The target is a bacterial VapC family toxin from a type II toxin-antitoxin system.

Target sequence: MEAILDTCTLIWLCCEPKNLSLKATETIDSVENSLSVSHVSIWEMALKQRSGKMVFPKPLRRWIFEQRAIWRFEWIPISLDHILRTTELPDHHNDPFDRLLIAQALKENIPIITPDVYIRQYPVETIW

Starting nanobody, numbered sequentially along the chain: QVQLVESGGGSVQAGGSLRLSCAASGVTGTIVRMGWFRQAPGKQREFVAAIILSTGFTYYADSVKGRFTITRDNAKNTMYLQMDSLKPEDTAVYYCNARILLEEDNSEDYWGQGTQVTVSS

Structure prediction before any mutation:
């Protein structure tokens, strides 16, 4: 199956994998599953690095492409339709990055690997 | 040209131990992950263990957790798999794998020829 990593799950996978649930770990480790990462998550990480709220072991560009090589995840780019769909979401979650990720997951009909209970309030499958 | 050579396979009684080695040569890119896979007769190749070279993080298939340990000697460009408490179901051909980043966004998997591990009861 295909699954999208939310930003937190991606960071934990790459830096602090002990924080992943057993089910998330089993899903990520399965050779039959395809992992996807949204450009939304990369944008969020870039902003947090610039503001000093997040530090990576090496420049973000190199770190991201190394992580993609390690985990072989596929990109989900941001489309105009993804953006417009965020305006149609109920107000269960206020973080604009998470709202865009939810909109992408709903459009693409793909589950999200996430610990975030507010995402579960949307009609999207979550794995944790 | 990238070459991975496994060694250390053999036959052992259940409960015994073996240590596999994988030596990498001819690498022109960056090795980002090394690991072990295995294939029993009539079965598909399955994941066993991996090590992430940048962090040293290791992870294992559930069937081998607590019994197998993957390590790497950076100076010799060699990876090891210590296999303890071996069971007959661990019997397989074990393949060394290296994932190499060739360009910014181009990686390839390389495989060794395999080494036989046989565990008798």
């Amino acid at each position: 199956m295909e699954a999208i990593l939310d930003t937190c799950t991606l960071i934990w996978l790459c830096c602090e994998p002990k924080n992943l649930s057993l089910k998330a770990t089993e899903t990520i480790d399965s050779v039959e599953n395809s992992l996807s990462v949204s450009h939304v998550s990369i944008w969020e990480m870039a902003l947090k690095q610039r503001s000093g709220k997040m530090v990576f072991p090496k420049p973000l560009r190199r770190w991201i492409f190394e992580q993609r090589a390690i985990w072989r995840f596929e990109w989900i780019p941001i489309s105009l339709d993804h953006i417009l769909r965020t305006t149609e979401l109920p107000d269960h979650h206020n973080d604009p990055f998470d709202r865009l990720l939810i909109a992408q997951a709903l459009k693409e009909n793909i589950p999200i690997i996430t610990p975030d209970v507010y995402i579960r309030q949307y009609p999207v499958e979550t794995i944790w | 040209q990238v070459q991975l050579v496994e060694s250390g396979g053999g036959s052992v009684q259940a409960g015994g131990s073996l240590r596999l080695s994988c030596a990498a040569s001819g690498v022109t890119g960056t090795i980002v992950r090394m690991g072990w896979f295995r294939q029993a007769p009539g079965k598909q190749r399955e994941f066993v263990a991996a090590i992430i070279l940048s962090t040293g993080f290791t992870y294992y298939a559930d069937s081998v957790k607590g019994r197998f340990t993957i390590t790497r000697d950076n100076a010799k460009n060699t990876m090891y798999l210590q296999m303890d408490s071996l069971k007959p179901e661990d019997t397989a051909v074990y393949y060394c794998n290296a994932r190499i980043l060739l360009e910014e966004d181009n990686s390839e998997d390389y495989w060794g020829q395999g080494t036989q591990v046989t565990v008798s009861s």

All structures and outcomes here are computed, and none has been tested by experiment.

The first trial, Arg99Tyr in the binder's CDR3, ranks far worse than the starting design. Arg99 hydrogen-bonds to the backbone of target Ile70 and lies against target Arg72 despite their like charges. With tyrosine, no reliable binding pose emerges. Arginine's reach and hydrogen-bond donors may matter more here than the repulsion.

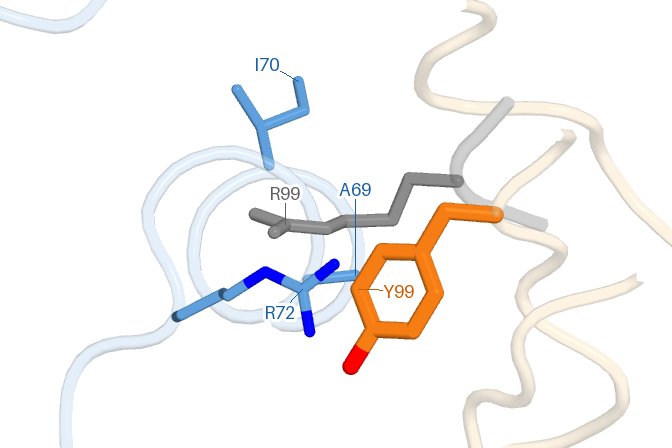
Arg99Tyr near target Ala69, Ile70 and Arg72, with the old side chain gray, the new one orange and the target's residues blue. Each close-up shows one of several predicted models, with close polar atoms joined by dashes; some don't hold up in repeat predictions, and the text doesn't count them.

Phe57Tyr, in CDR2, ranks far better than the starting design. Phenylalanine touches only target Pro17. Tyrosine keeps that contact, reaches target Asp29 and Trp71, and hydrogen-bonds to Asp29, so the added hydroxyl probably helps by finding a polar partner. This design becomes the running best.

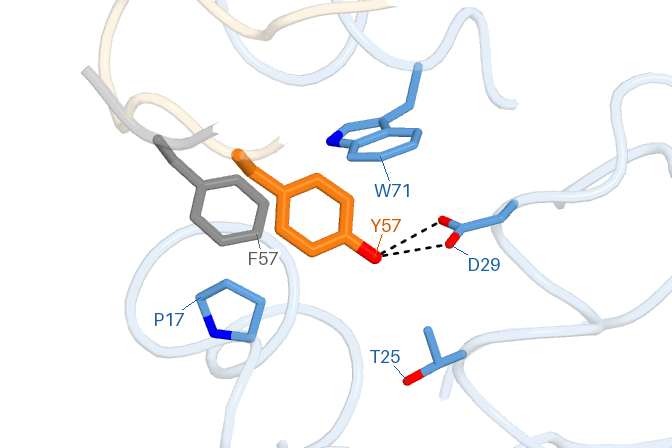
Phe57Tyr with target Pro17, Asp29 and Trp71.

At the same position, Tyr57Leu is predicted to stabilize the complex further and is carried forward. Leucine gives up the tyrosine's contacts and rests against target Cys15. Meanwhile binder Arg33 gains packing and a hydrogen bond to the backbone of target Ile70, and binder Phe37 replaces Phe47 against target Val31. The smaller side chain may let the whole binder settle more favorably.

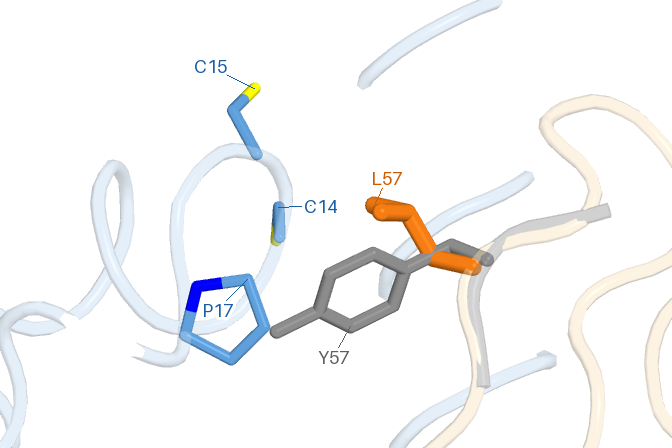
Tyr57Leu near target Cys14, Cys15 and Pro17, with the old binder superimposed on the new pose.

With Ser54Tyr in CDR2, the design ranks far worse than the running best. Serine only grazes target Lys58 and Glu66, whereas tyrosine packs against Lys58. Contacts are also gained elsewhere, so they do not explain the decline.

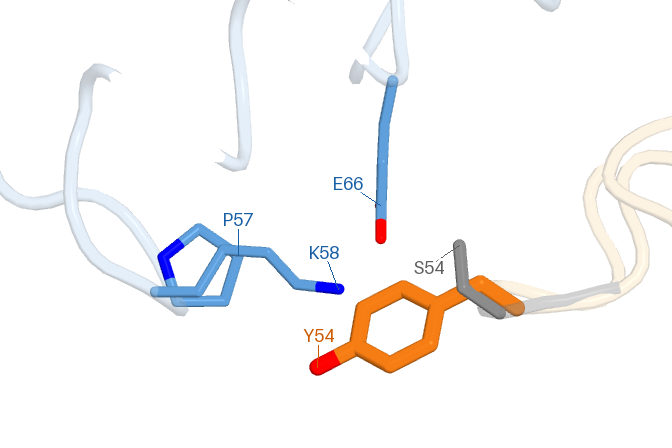
Ser54Tyr beside target Lys58 and Glu66.

Arg99Glu + Asp105Asn, both in CDR3, is predicted to destabilize the complex severely. No dependable pose is found. Glutamate might seem a natural partner for target Arg72, but it cannot donate arginine's hydrogen bond to the Ile70 backbone. Asparagine removes the charge behind Asp105's salt bridge to target Arg68. Either loss could be responsible.

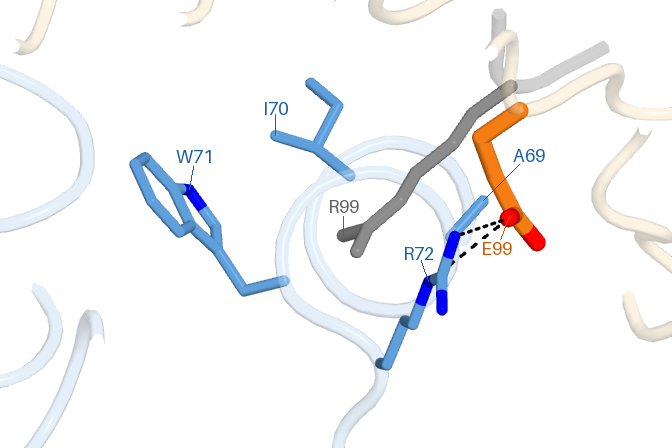
Arg99Glu with target Ala69, Ile70, Trp71 and Arg72.

The next trial pairs CDR1 and CDR2 replacements, Arg33Val + Tyr59Phe, and ranks far worse. Valine still touches target Ile70 but cannot hydrogen-bond to its backbone. Phenylalanine keeps target Trp71 while losing tyrosine's contact with Pro17 and its hydrogen bond to the Leu13 backbone. The pose shifts, possibly because two polar anchors disappear together.

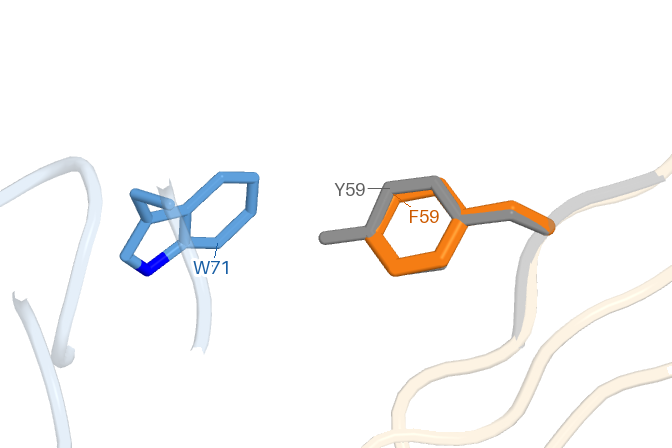
Tyr59Phe beside target Trp71, with the old binder superimposed on the new pose.

Ile52Val + Leu57Ile, both in CDR2, ranks better and becomes the running best. Valine maintains the contact with target Ile70 using one carbon fewer. Isoleucine keeps target Cys15 and adds Pro17, which suggests that its branching suits this nonpolar patch. Neither replacement is tried alone, so the gain belongs to the pair.

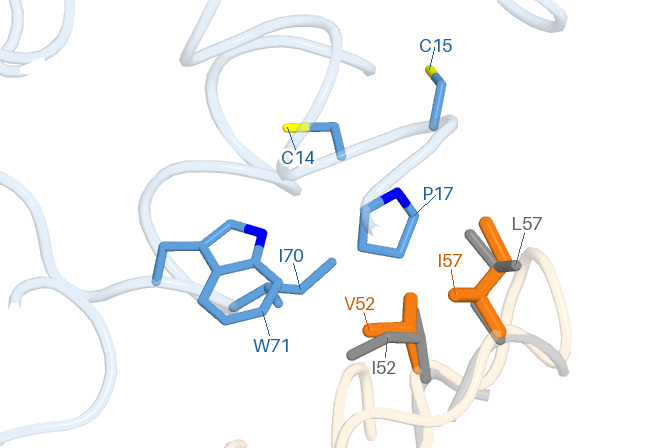
Ile52Val + Leu57Ile with target Cys15, Pro17 and Ile70.

A large predicted destabilization follows Ser54Gln + Tyr59Lys. Glutamine hydrogen-bonds to target Lys58, and the new lysine forms a salt bridge with target Asp29 while still touching Trp71. However, tyrosine's packing on target Leu13 and Pro17 is gone, along with its backbone hydrogen bond. Exposed polar pairs compete with water and may be poor compensation.

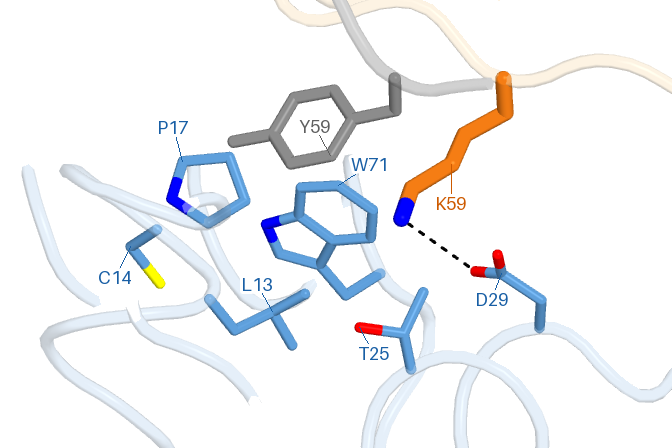
Tyr59Lys among target Leu13, Pro17, Asp29 and Trp71.

Arg33Ile, on its own, ranks worse. Isoleucine preserves packing against target Ile70 but loses the hydrogen bond to its backbone. The binder's framework residues Phe37 and Phe47 also leave target Val31 and Asp29. Nonpolar contact alone seems to do only part of arginine's job.

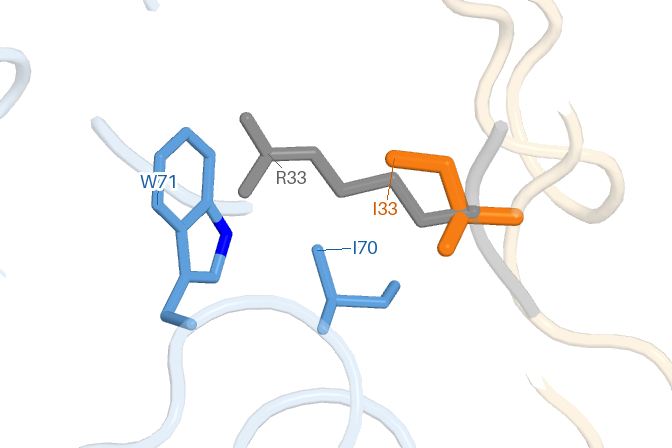
Arg33Ile next to target Ile70 and Trp71.

Combining Val52Trp + Arg99Ile is predicted to destabilize the complex greatly. Tryptophan spreads beyond target Ile70 to Leu13, Cys14 and Trp71, while isoleucine touches only target Ala69. The pose moves, and the hydrogen bonds from binder positions 33 and 99 to the Ile70 backbone both vanish. Broader nonpolar contact apparently cannot make up for these changes.

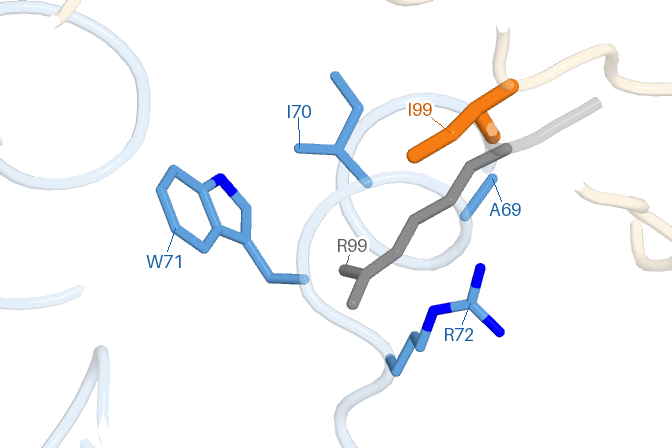
Arg99Ile with target Ala69, Ile70 and Arg72.

The single replacement Tyr59Ser ranks far worse. Serine retains a hydroxyl but makes no consistent contact with the target, where tyrosine covers Leu13, Pro17 and Trp71. Binder Arg33 loses its hydrogen bond too. The ring probably both supplies packing and holds the hydroxyl within reach of the Leu13 backbone.

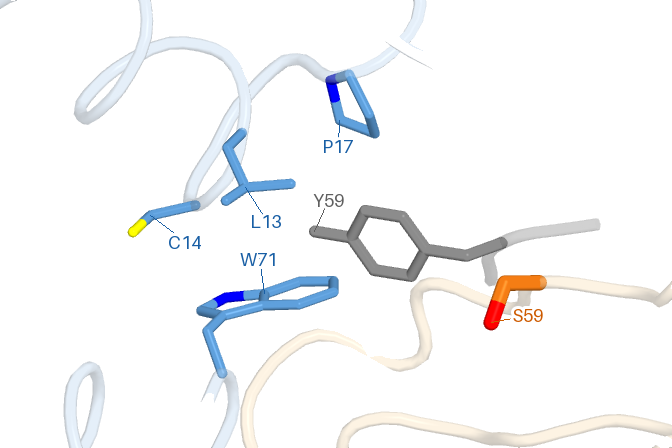
Tyr59Ser near target Leu13, Pro17 and Trp71.

For Arg33Tyr + Ile57Arg, the prediction is a much less stable complex. Tyrosine at 33 has no lasting target contact, forfeiting the hold on Ile70. Arginine at 57 touches target Pro17 but loses Cys15, and binder Tyr59 no longer bonds to the target's Leu13 backbone. Both replacements disturb the interface, and this trial cannot separate their effects.

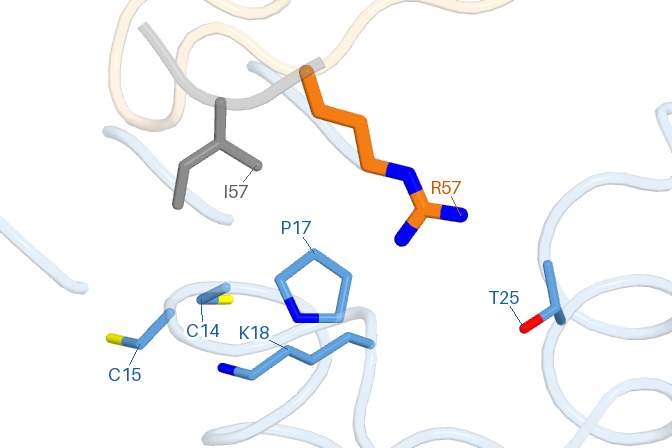
Ile57Arg near target Cys15, Pro17 and Lys18.

Tyr59Ala + Glu104Ile ranks far below the running best. Alanine abandons tyrosine's contacts and merely brushes target Asp29. In CDR3, isoleucine stays against target Phe65 but loses glutamate's packing and salt bridge with target Arg61. The serine trial suggests that losing the ring could be enough, leaving the salt bridge's value uncertain.

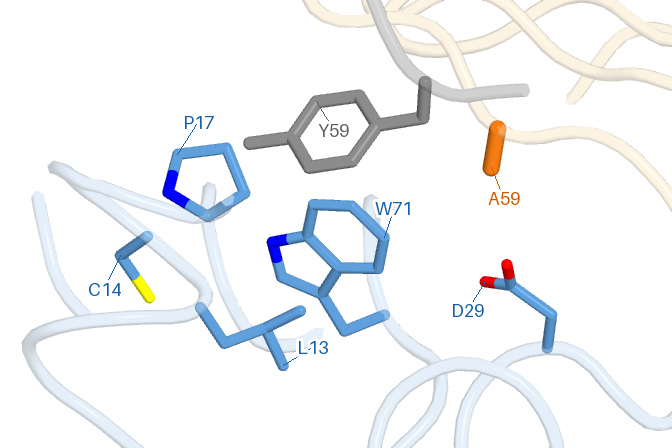
Tyr59Ala with target Leu13, Pro17, Asp29 and Trp71.

Tyr59Trp is predicted to destabilize the complex sharply. The larger ring keeps target Leu13, Pro17 and Trp71 and adds Thr25 and Asp29, but the hydrogen bond to the Leu13 backbone is lost. Binder Phe37, Phe47 and Asp62 also lose their packing. This site appears to reward tyrosine's particular shape and hydroxyl over greater coverage.

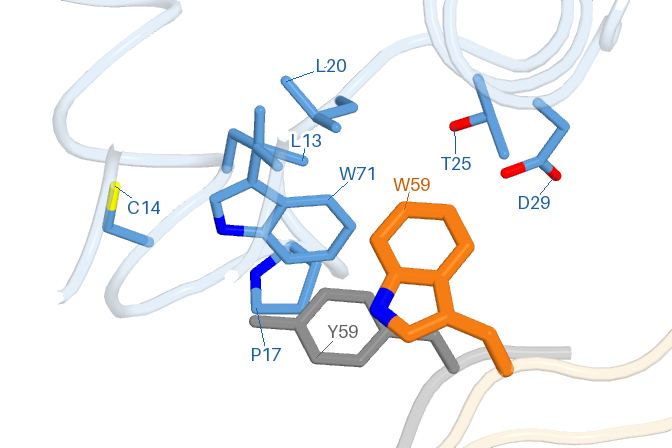
Tyr59Trp among target Leu13, Pro17, Thr25, Asp29 and Trp71.

Tried alone, Ile57Arg ranks far worse. Like isoleucine, arginine packs against target Cys15 and Pro17, and it even adds a hydrogen bond to the Cys15 backbone. The contacts do not account for the result, though placing a flexible, charged side chain on a nonpolar patch may be costly.

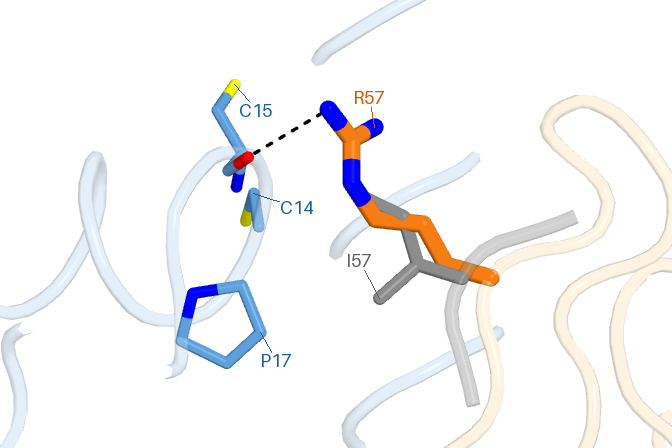
Ile57Arg with target Cys14, Cys15 and Pro17.

Two conservative replacements, Val52Leu + Asp105Glu, are predicted to destabilize the complex substantially. Leucine still meets target Ile70 and glutamate still meets target Phe65, but the salt bridge to target Arg68 breaks although the charge is unchanged. Several framework contacts go as well. Side-chain length may matter at either position.

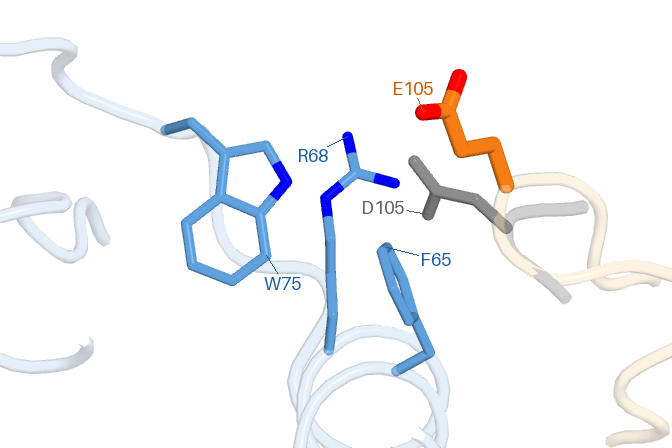
Asp105Glu beside target Phe65 and Arg68.

The design carrying Tyr59Phe + Leu101Ala ranks far worse. Phenylalanine keeps the packing on target Leu13, Pro17 and Trp71 but lacks the backbone hydrogen bond. In CDR3, alanine scarcely reaches target Ala69, which leucine packs against. Binder Arg33 also trades target Ile70 for Trp71 and a salt bridge with Asp29. The result fits a role for tyrosine's hydroxyl without isolating it.

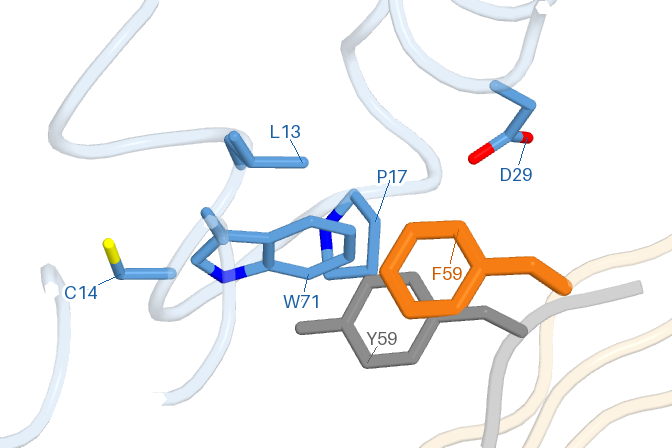
Tyr59Phe with target Leu13, Pro17, Asp29 and Trp71.

Val52Ala + Leu101Ser ranks worse. Alanine remains against target Ile70, but serine makes only marginal contact with target Ala69. Binder Arg33 loses its hydrogen bond and binder Glu104 its packing on target Arg61. CDR3 gains hydrogen bonds elsewhere, which apparently do not offset these losses and the reduced nonpolar bulk.

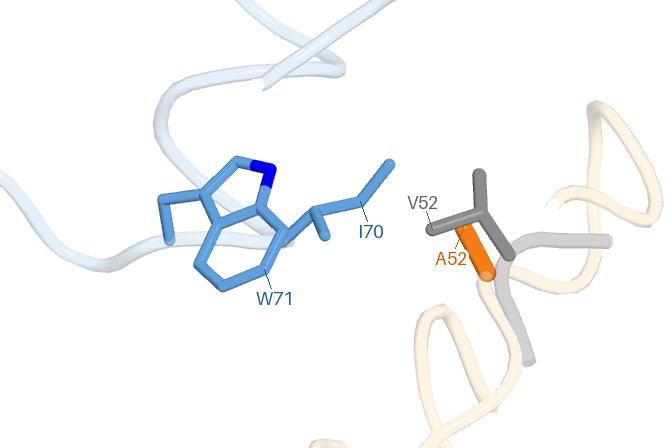
Val52Ala next to target Ile70 and Trp71.

The best design overall carries Ile52Val + Phe57Ile relative to the start. It ranks far better than the starting nanobody, and its interface is predicted with confidence.

Final sequence: QVQLVESGGGSVQAGGSLRLSCAASGVTGTIVRMGWFRQAPGKQREFVAAIVLSTGITYYADSVKGRFTITRDNAKNTMYLQMDSLKPEDTAVYYCNARILLEEDNSEDYWGQGTQVTVSS

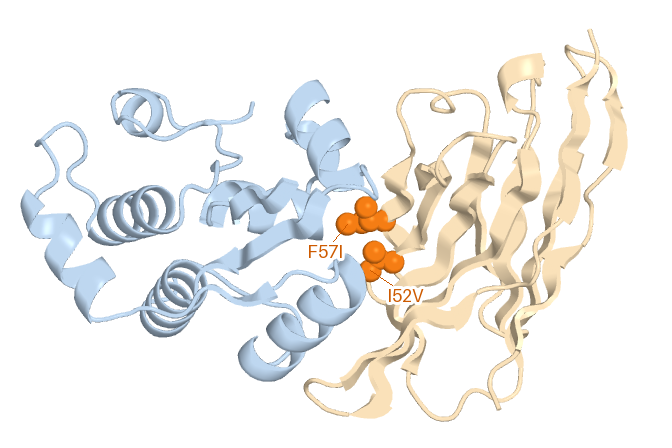
The whole final complex, with the target pale blue, the binder pale orange and the side chains that differ from the start as orange spheres.

Against this target, the predictions favor a binder that combines backbone hydrogen bonds with closely fitted nonpolar packing. Binder Arg33 and Arg99 both bond to the backbone of target Ile70, while binder Val32, Val52 and Leu101 cover the helical patch formed by Ala69 and Ile70. Binder position 59 favors tyrosine, whose ring lies against target Leu13, Pro17 and Trp71 and whose hydroxyl can reach the Leu13 backbone. Position 57 does best with a branched aliphatic side chain near target Cys15 and Pro17.

The favored design also keeps binder Glu104, Asp105 and Asp109 paired with target Arg61, Arg68 and Arg72, respectively, although no trial isolates these salt bridges. The predictions argue against replacing Arg33, Arg99 or Tyr59, putting arginine at 57, or enlarging Ser54, and more tentatively against added bulk at 52 or a smaller side chain at 101. An extra contact is no guarantee of a better ranking, particularly when it comes at the expense of a hydrogen bond to the target's backbone.